Substitution analysis of a nanobody designed against PDE-3

The starting design is a 123-residue nanobody (VHH) modelled against a largely helical surface of the probable 3',5'-cyclic phosphodiesterase PDE-3 of Caenorhabditis elegans. Every structure and binding outcome described here is computed, not measured.

Target sequence: RYDTRELDTDPDLAETAVWSFPIFQMSRKHPQTILSRLTYNIFQQAELFRIFKVSPIKFFNFFHALEKGYWEIPYHNRIHAADVLHGCYYLSAHPVRSTFLTPKTPDSVLTPPHPHHQHSSIMSQLSTLELMALFTAAAMHDYDHPGRTNAFLVQVEDKKAILYNDRSVLENHHAAESWKLLNKPENHFIENLDPAEMKRFRYLVLEYILATDLKQHFEIIMTFTERLTEIDVQVETDRLLIGKLLIKMADINSPTKPYGLHRQWTDRICEEFYEQGDDERRRGLPITPYMDRGDAQVAKLQDSFIAHVVSPLATAMNECGLLPILPGLDTSELIINMEHNHRKWKEQIELE

Starting nanobody: QLQLQESGPGLVKPSETLSLTCTVSGGSITSFDFYWGWIRQPPGKGLEWIGDIFYSGQTYYNPSLENRVTISVDTSKNQFSLKLSSVTAADTAVYYCAREWELTFEWPHFDVRGQGTLVTVSS

Backbone model:
Amino acid sequence: RYDTRELDTDPDLAETAVWSFPIFQMSRKHPQTILSRLTYNIFQQAELFRIFKVSPIKFFNFFHALEKGYWEIPYHNRIHAADVLHGCYYLSAHPVRSTFLTPKTPDSVLTPPHPHHQHSSIMSQLSTLELMALFTAAAMHDYDHPGRTNAFLVQVEDKKAILYNDRSVLENHHAAESWKLLNKPENHFIENLDPAEMKRFRYLVLEYILATDLKQHFEIIMTFTERLTEIDVQVETDRLLIGKLLIKMADINSPTKPYGLHRQWTDRICEEFYEQGDDERRRGLPITPYMDRGDAQVAKLQDSFIAHVVSPLATAMNECGLLPILPGLDTSELIINMEHNHRKWKEQIELE
Amino acid sequence: QLQLQESGPGLVKPSETLSLTCTVSGGSITSFDFYWGWIRQPPGKGLEWIGDIFYSGQTYYNPSLENRVTISVDTSKNQFSLKLSSVTAADTAVYYCAREWELTFEWPHFDVRGQGTLVTVSS
Repeated sequence: RYDTRELDTDPDLAETAVWSFPIFQMSRKHPQTILSRLTYNIFQQAELFRIFKVSPIKFFNFFHALEKGYWEIPYHNRIHAADVLHGCYYLSAHPVRSTFLTPKTPDSVLTPPHPHHQHSSIMSQLSTLELMALFTAAAMHDYDHPGRTNAFLVQVEDKKAILYNDRSVLENHHAAESWKLLNKPENHFIENLDPAEMKRFRYLVLEYILATDLKQHFEIIMTFTERLTEIDVQVETDRLLIGKLLIKMADINSPTKPYGLHRQWTDRICEEFYEQGDDERRRGLPITPYMDRGDAQVAKLQDSFIAHVVSPLATAMNECGLLPILPGLDTSELIINMEHNHRKWKEQIELE
Repeated sequence: QLQLQESGPGLVKPSETLSLTCTVSGGSITSFDFYWGWIRQPPGKGLEWIGDIFYSGQTYYNPSLENRVTISVDTSKNQFSLKLSSVTAADTAVYYCAREWELTFEWPHFDVRGQGTLVTVSS
């Protein structure tokens, strides 16, 4: 049971709109409740309790239960879920320079924005139902993650791999199990949605969670890039695509954070990888590249990940103006941090 | 209750290697929430961060010392250690081991620290 007055005035949560939000510090202060506290704060700032008549009791029942269902493993735990949720909030809440998010005026369609016009946030362009789905999906997106890759689960013929026919195994598992949790009467904070809203909410949550499968990564980037000149925020499928970019960027955000935060996430994902490698060794399987704790390749892994996965997405979003740019900067701090971190890893490789 | 205890020689000759061990009791060194660090305080001066290690073996060093520092971990003994090579009188200090919970470029945040051990570099 929470005192919402305490949550509404918590100074630690007042700075949720900062990219360098101290997620690890907050998680140490609230080790069992970081996800539910952050979700409450974000739902309040987006007015989702008022708009959808969300029961605070059922809300906390659900997000506590969700939070407890994350495993005590190095990376894919409740802190990561909270971090991705924070990323979705940050990326949606700030004004962005994108031309397809410019406020509508009949005569300004052919005229570039004036310097004195305020830029729109992505949050202002999404419906409130779409926002609730995005933030809920972010909290759910890795629920019940065992700290093993899809490829590992397929290789060992895990029950989840069999159930989902080797396709998006974990992502389907996260979606299915978190939805079952939500549907328990005591957890059903969306009970006041009408039937059409409920159908749409479920559809959106599933689409956002499934988009986090990295096998979808380049297809999603390509689809966005090919549609860029035709993007219309009045079209639901274009808003969904933008939302997919937000949760994807948030899910792989670590290289775009200040180095101290990036280092912590890197060490955690590497240890989780080494735990898989240990399991592979015990089973007599070949150890997956980068997962051998006796042959650490951290800098090479990070160089490759940044160059081939993170940078393509972050650069695509930055070049079309979808990343926030802080006052006094010429580009997004995400890009500045990513380039800084990438240089540090390349330098580390040179020393090896 | 988690406790950290430094051990090692209190006197080291110039040009030799300073070697310290930190024993962790009342808790496990194998925690992904924390880093295990070394700091020192030369006489009459402020604290200087030397470096830290994650239990996987990944190390991070103060750039001013990195060519002389080795930090290692032995999870089976619940210990981590510091070696500082080619010491001079400037390396005389009280050395502390510490548990760190948040990393920044400027200064790690500690929540538990050892009592400290004086190491004197003298011929």

Residues are numbered sequentially along each chain, without an antibody numbering scheme. In CDR1, F32 rests on the target loop E72–P74, D33 forms a salt bridge with target R268, and Y35 lies along target R263, Q264 and D267. CDR2 follows the same helix: D52 pairs with target R263, F54 and Y60 meet target D267, and Y55 and S56 reach target E271 and Y274. In CDR3, L103 contacts target R263 and Q264, while W101 lies against target Q25 and R28.

(1) The first mutant combines T30R in CDR1 with E106G in CDR3. Neither original residue has a stable target contact. For this variant, predicted affinity improves over the starting design, and it becomes the baseline, the best design so far, on which further substitutions are made. R30 grazes target E271, and G106 stays free of the target. Both changes make the binder more positive, which may suit the acidic stretch around target E271, but their contributions cannot be separated.

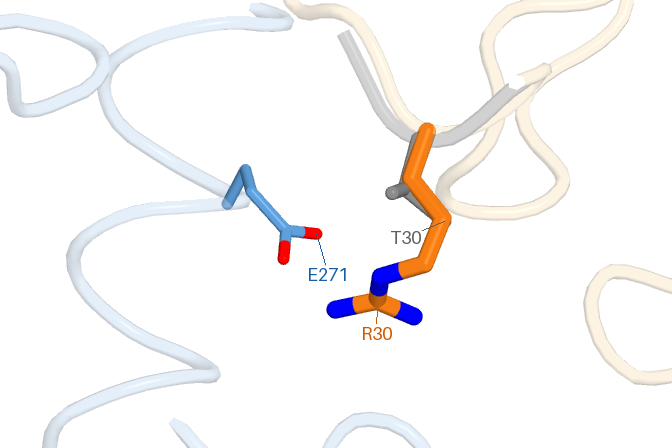
T30R beside target E271, with the old side chain in gray, the new one in orange and the target in blue. Dashes in these pictures mark polar contacts in a single prediction; the text follows the consensus of the predictions, so the two can differ.

(2) F34W (CDR1), Q58R (CDR2) and W101T (CDR3) replace residues that contact, respectively, target R28, D267, and both Q25 and R28. In their presence, predicted binding appears essentially unaffected, and the baseline is retained. W34 still meets target R28, T101 makes a backbone hydrogen bond to it, and R58 spans target D267 and V298. Binder R30 gains a salt bridge with target E275, while L103 leaves target Q264. Gains and losses may roughly cancel.

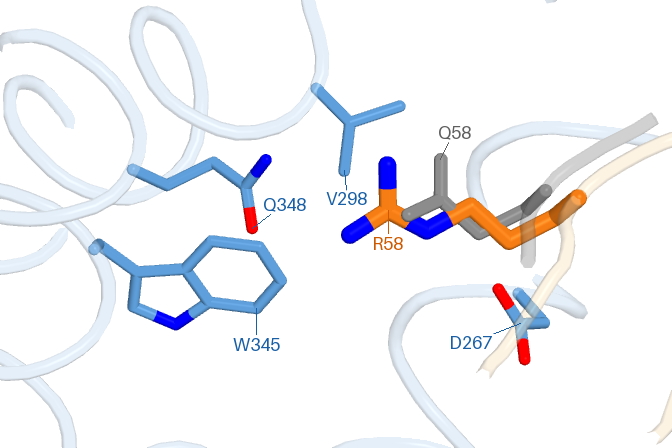
Q58R with target D267, V298, W345 and Q348.

(3) R30D reverses the charge that grazes target E271, and G106E restores glutamate at a position without stable contacts. Assessed for target binding, the mutant is predicted to bind far less strongly than the baseline. It cannot be placed reliably, so its contacts are unknown. Repulsion between the added carboxylates and the target's acidic residues is a plausible cause.

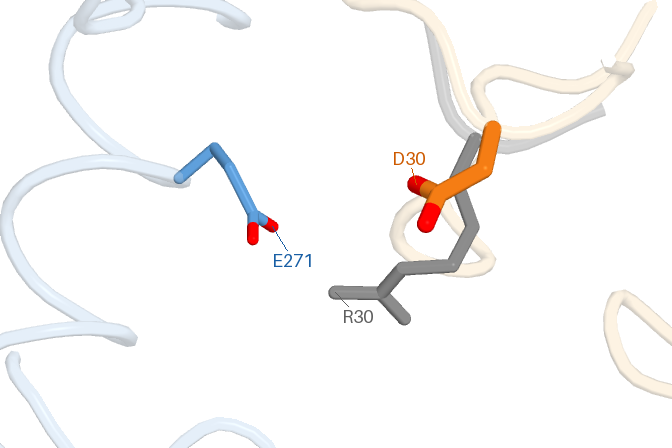
R30D with target E271.

(4) D33S removes the CDR1 carboxylate paired with target R268, and G106E again alters the noncontacting CDR3 position. This mutant versus the baseline: far weaker in the prediction. No dependable binding geometry emerges. Loss of the salt bridge is a reasonable suspect, since the starting design forms an interface with E106 present, although D33S is not tested alone.

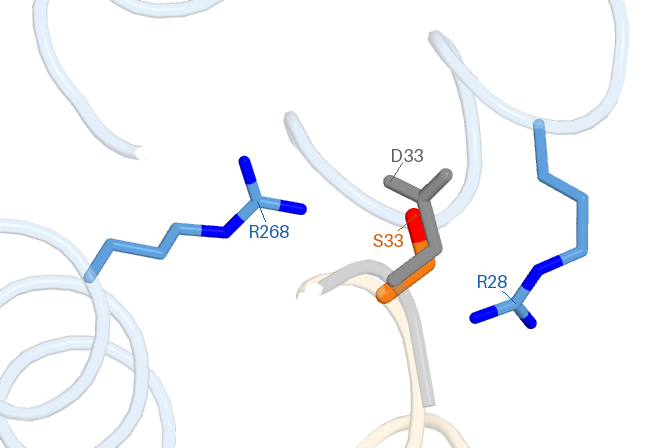
D33S with target R28 and R268.

(5) F54A and Y55H change the CDR2 rings that lie against target D267 and E271, while T104M changes a CDR3 residue that skims target G260, L261 and Q264. For these substitutions together, the computed verdict is strongly unfavorable relative to the baseline. The mutant's placement is uncertain. Reduced aromatic cover over the helix could account for the result, but an effect of the methionine cannot be excluded.

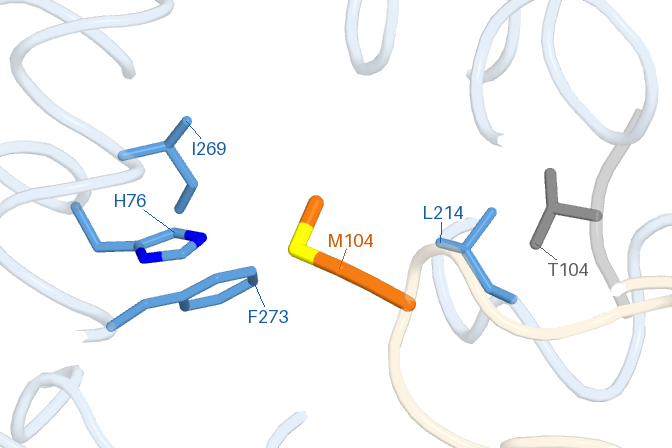
T104M with target H76, L214, I269 and F273, the baseline binder being superposed on the mutant's pose.

(6) R30Y replaces the arginine near target E271, and F54I replaces the ring on target D267. The variant is classed as sharply lowering predicted affinity, and the baseline stands. Its modelled position is too doubtful for contacts to be interpreted. A β-branched isoleucine may fit the helix less well than a flat ring, and the lost positive charge may add to the cost.

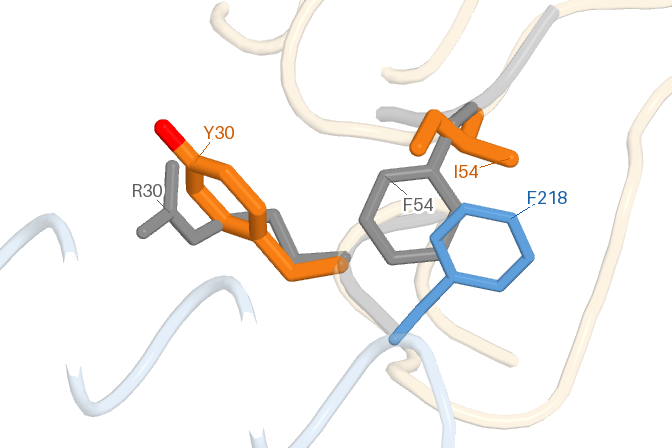
F54I and R30Y with target F218, the baseline binder being superposed on the mutant's pose.

(7) F54Y is combined with L103D and F105S in CDR3. In the baseline, F54 contacts target D267, L103 contacts target R263 and Q264, and F105 has no stable partner. For this variant, predicted affinity improves, and all three substitutions enter the baseline. Y54 stays on target D267, D103 only brushes target G260, and S105 remains unengaged. Binder F32 gains a backbone hydrogen bond to target Q264, and D33 and S56 gain contacts with target R28 and E271, respectively, while Y35 leaves target Q264. Removing two hydrophobic CDR3 side chains may let the loops settle differently, but no single substitution can be credited.

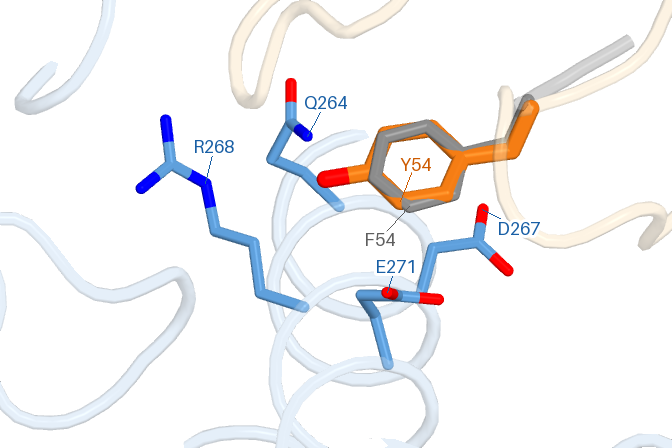
F54Y with target Q264, D267, R268 and E271.

(8) Y54F and D103L restore the earlier residues beside target D267 and G260, and S56F enlarges the CDR2 serine lying against target E271 and Y274. With these substitutions present, predicted binding appears greatly diminished from the baseline. The complex has no well-defined arrangement. Because F54 and L103 are both accommodated in mutant 1, crowding by the new ring at position 56 is a plausible contributor, alongside any cost of the reversions.

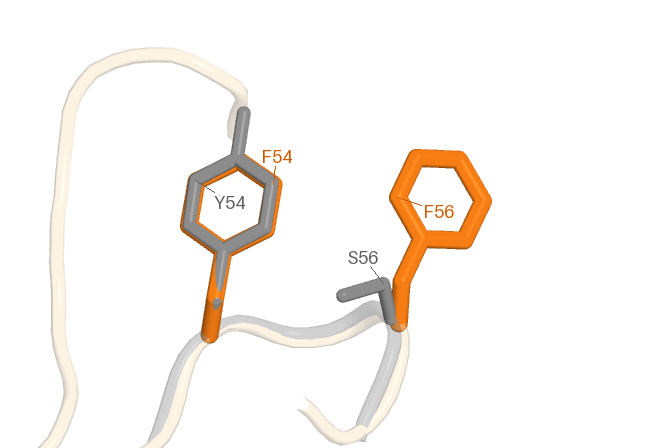
Y54F and S56F, with the baseline binder superposed on the mutant's pose and no target residue near enough to draw.

(9) F32I alone changes the CDR1 residue that covers target E72, I73 and P74 and makes a backbone hydrogen bond to target Q264. When target binding is assessed, the variant is predicted to bind less strongly than the baseline, and it is set aside. I32 keeps target I73 and P74 but loses E72 and the hydrogen bond, and binder D33 leaves target R28. Binder Y35 regains target Q264, while R30 pairs with target E271 but also approaches the like-charged target R293. The broad phenyl ring probably seats CDR1 on this loop better than isoleucine can.

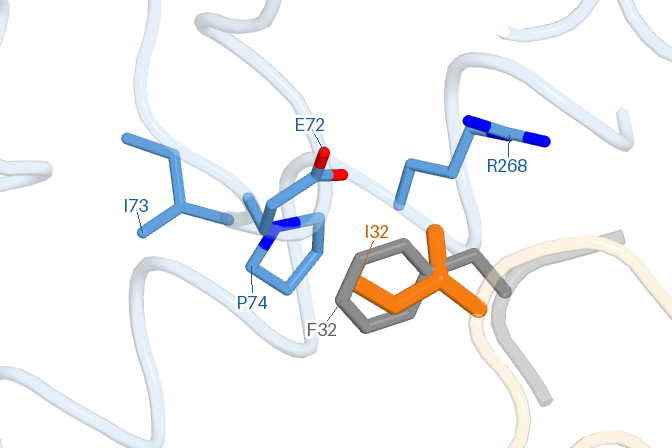
F32I with target E72, I73, P74 and R268.

(10) Y54F and D103L, beside target D267 and G260, now accompany S56G, which removes the side chain facing target E271 and Y274. Against the baseline, this mutant is computed to be far weaker. It adopts no trustworthy pose. Glycine may sacrifice packing and loosen CDR2. Together with mutant 8, this suggests that serine suits position 56, though the shared reversions could contribute to both results.

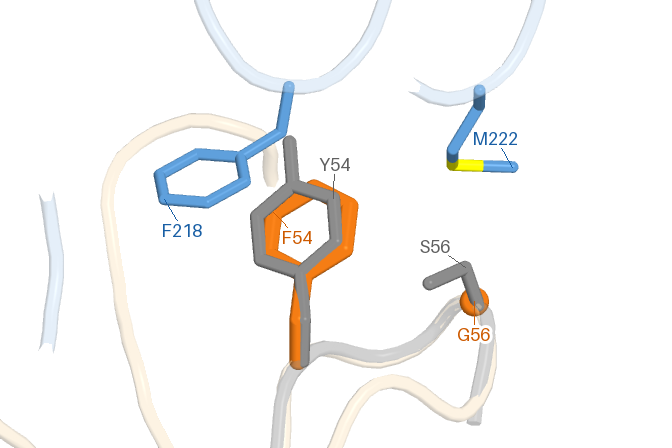
Y54F and S56G with target F218 and M222, the baseline binder being superposed on the mutant's pose.

(11) E102I alone replaces a CDR3 glutamate that has only marginal contact with target G260. Looking at E102I, the predicted verdict is strongly favorable, and the mutant becomes the baseline. I102 nestles against target R263 and Q264 and makes a backbone hydrogen bond to the latter. Binder Y35 returns to target Q264 as F32 gives up its bond there, and T104 leaves target S20 while gaining a backbone-to-backbone hydrogen bond with target G260. Isoleucine probably covers the aliphatic stems of target R263 and Q264, the patch once contacted by binder L103, without the cost of burying a charge.

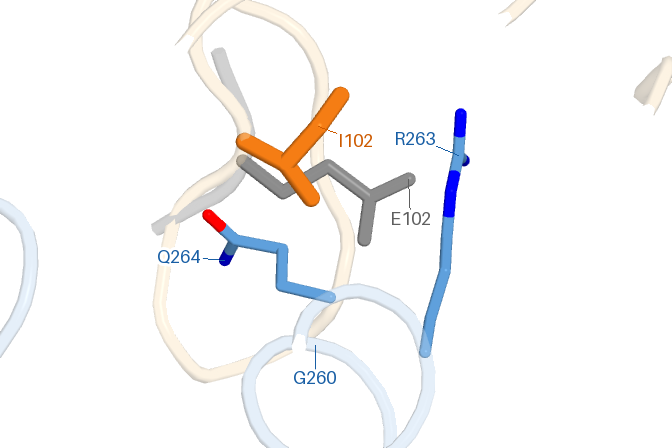
E102I with target G260, R263 and Q264.

(12) T104K lengthens the CDR3 residue that sits against target P22 and L261 and bonds to the backbone of target G260. The variant is annotated as lowering predicted affinity relative to the baseline and is not kept. K104 preserves the backbone bond and the L261 contact, and it touches and hydrogen-bonds to target S20, but it loses target P22. A compact threonine seems to suit this nonpolar patch better than a flexible, charged lysine, despite the extra hydrogen bond.

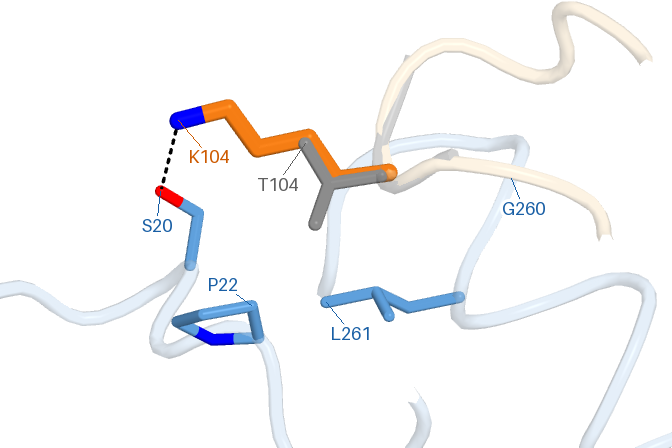
T104K with target S20, P22, G260 and L261.

(13) D52E, Y60N and W101E are made together. D52 pairs with target R263, Y60 lies across target R263 and D267 and hydrogen-bonds to the latter, and W101 covers target Q25 and R28. For this variant, predicted affinity declines steeply from the baseline. Its orientation on the target is unresolved. Removing two aromatic surfaces while lengthening a salt-bridge partner may disturb several anchors at once, in unknown proportions.

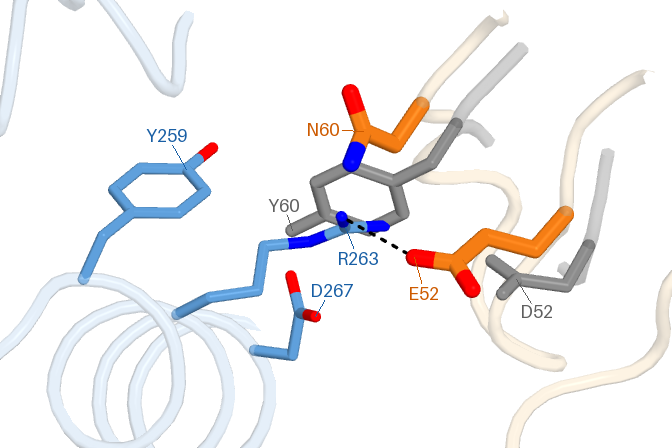
Y60N and D52E with target Y259, R263 and D267.

(14) F34S, Y55H and Y60Q replace rings that contact, respectively, target R28, E271, and both R263 and D267. In their presence, predicted binding appears greatly diminished, leaving the baseline unchanged. S34 scarcely reaches target R28, while H55 stays on target E271. Q60 keeps target R263 and hydrogen-bonds to target Y259 but loses D267. Binder D33 loses its salt bridge with target R268 and its packing against R28, and I102 no longer rests against target Q264. New contacts from binder R30, F32 and D33 to target E271, R268 and R28, respectively, apparently do not compensate. Reduced aromatic packing may shift the wider interface.

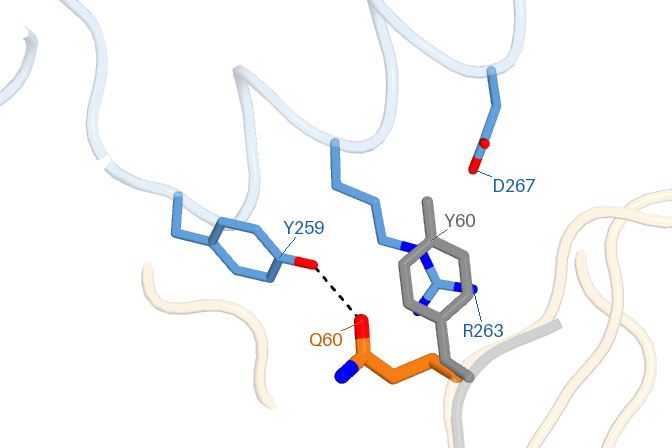
Y60Q with target Y259, R263 and D267.

The best design overall is mutant 11, which carries T30R, F54Y, E102I, L103D, F105S and E106G. It is predicted to bind far better than the starting design, and its interface is modelled with confidence.

Final nanobody: QLQLQESGPGLVKPSETLSLTCTVSGGSIRSFDFYWGWIRQPPGKGLEWIGDIYYSGQTYYNPSLENRVTISVDTSKNQFSLKLSSVTAADTAVYYCAREWIDTSGWPHFDVRGQGTLVTVSS

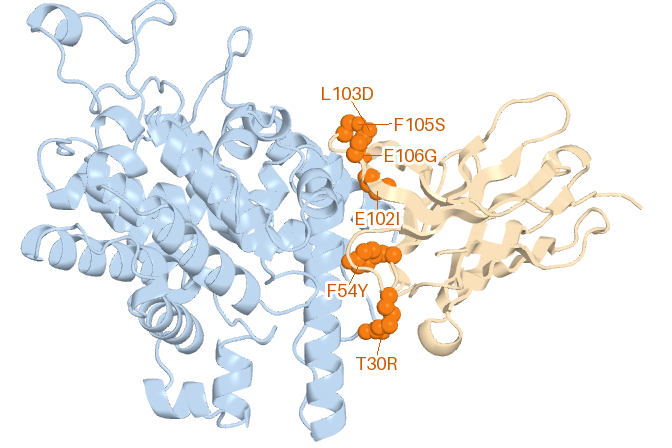
The final complex, with the target in pale blue, the binder in pale orange and side chains that differ from the start as orange spheres.

The predictions favor a binder that covers the target helix from R263 to Y274 with aromatic and aliphatic side chains and pairs its arginines with aspartates. Binder Y35 and Y60 hydrogen-bond to target D267, Y54 and Y55 lie against target D267 and E271, and D52 and D33 pair with target R263 and R268. Single substitutions give the clearest preferences: isoleucine over glutamate at binder position 102, phenylalanine over isoleucine at 32, and threonine over lysine at 104. Binder F34 and W101 cover target R28, although another combination there is tolerated.

Less certainly, because the evidence comes from combined substitutions, the predictions favor serine at binder position 56 and arginine at 30 together with glycine at 106. They disfavor acidic residues at 30 and 106 together, loss of the carboxylate at 33, and smaller replacements for the CDR2 rings. An added hydrogen bond or salt bridge is not expected to help by itself when existing packing is given up to make it.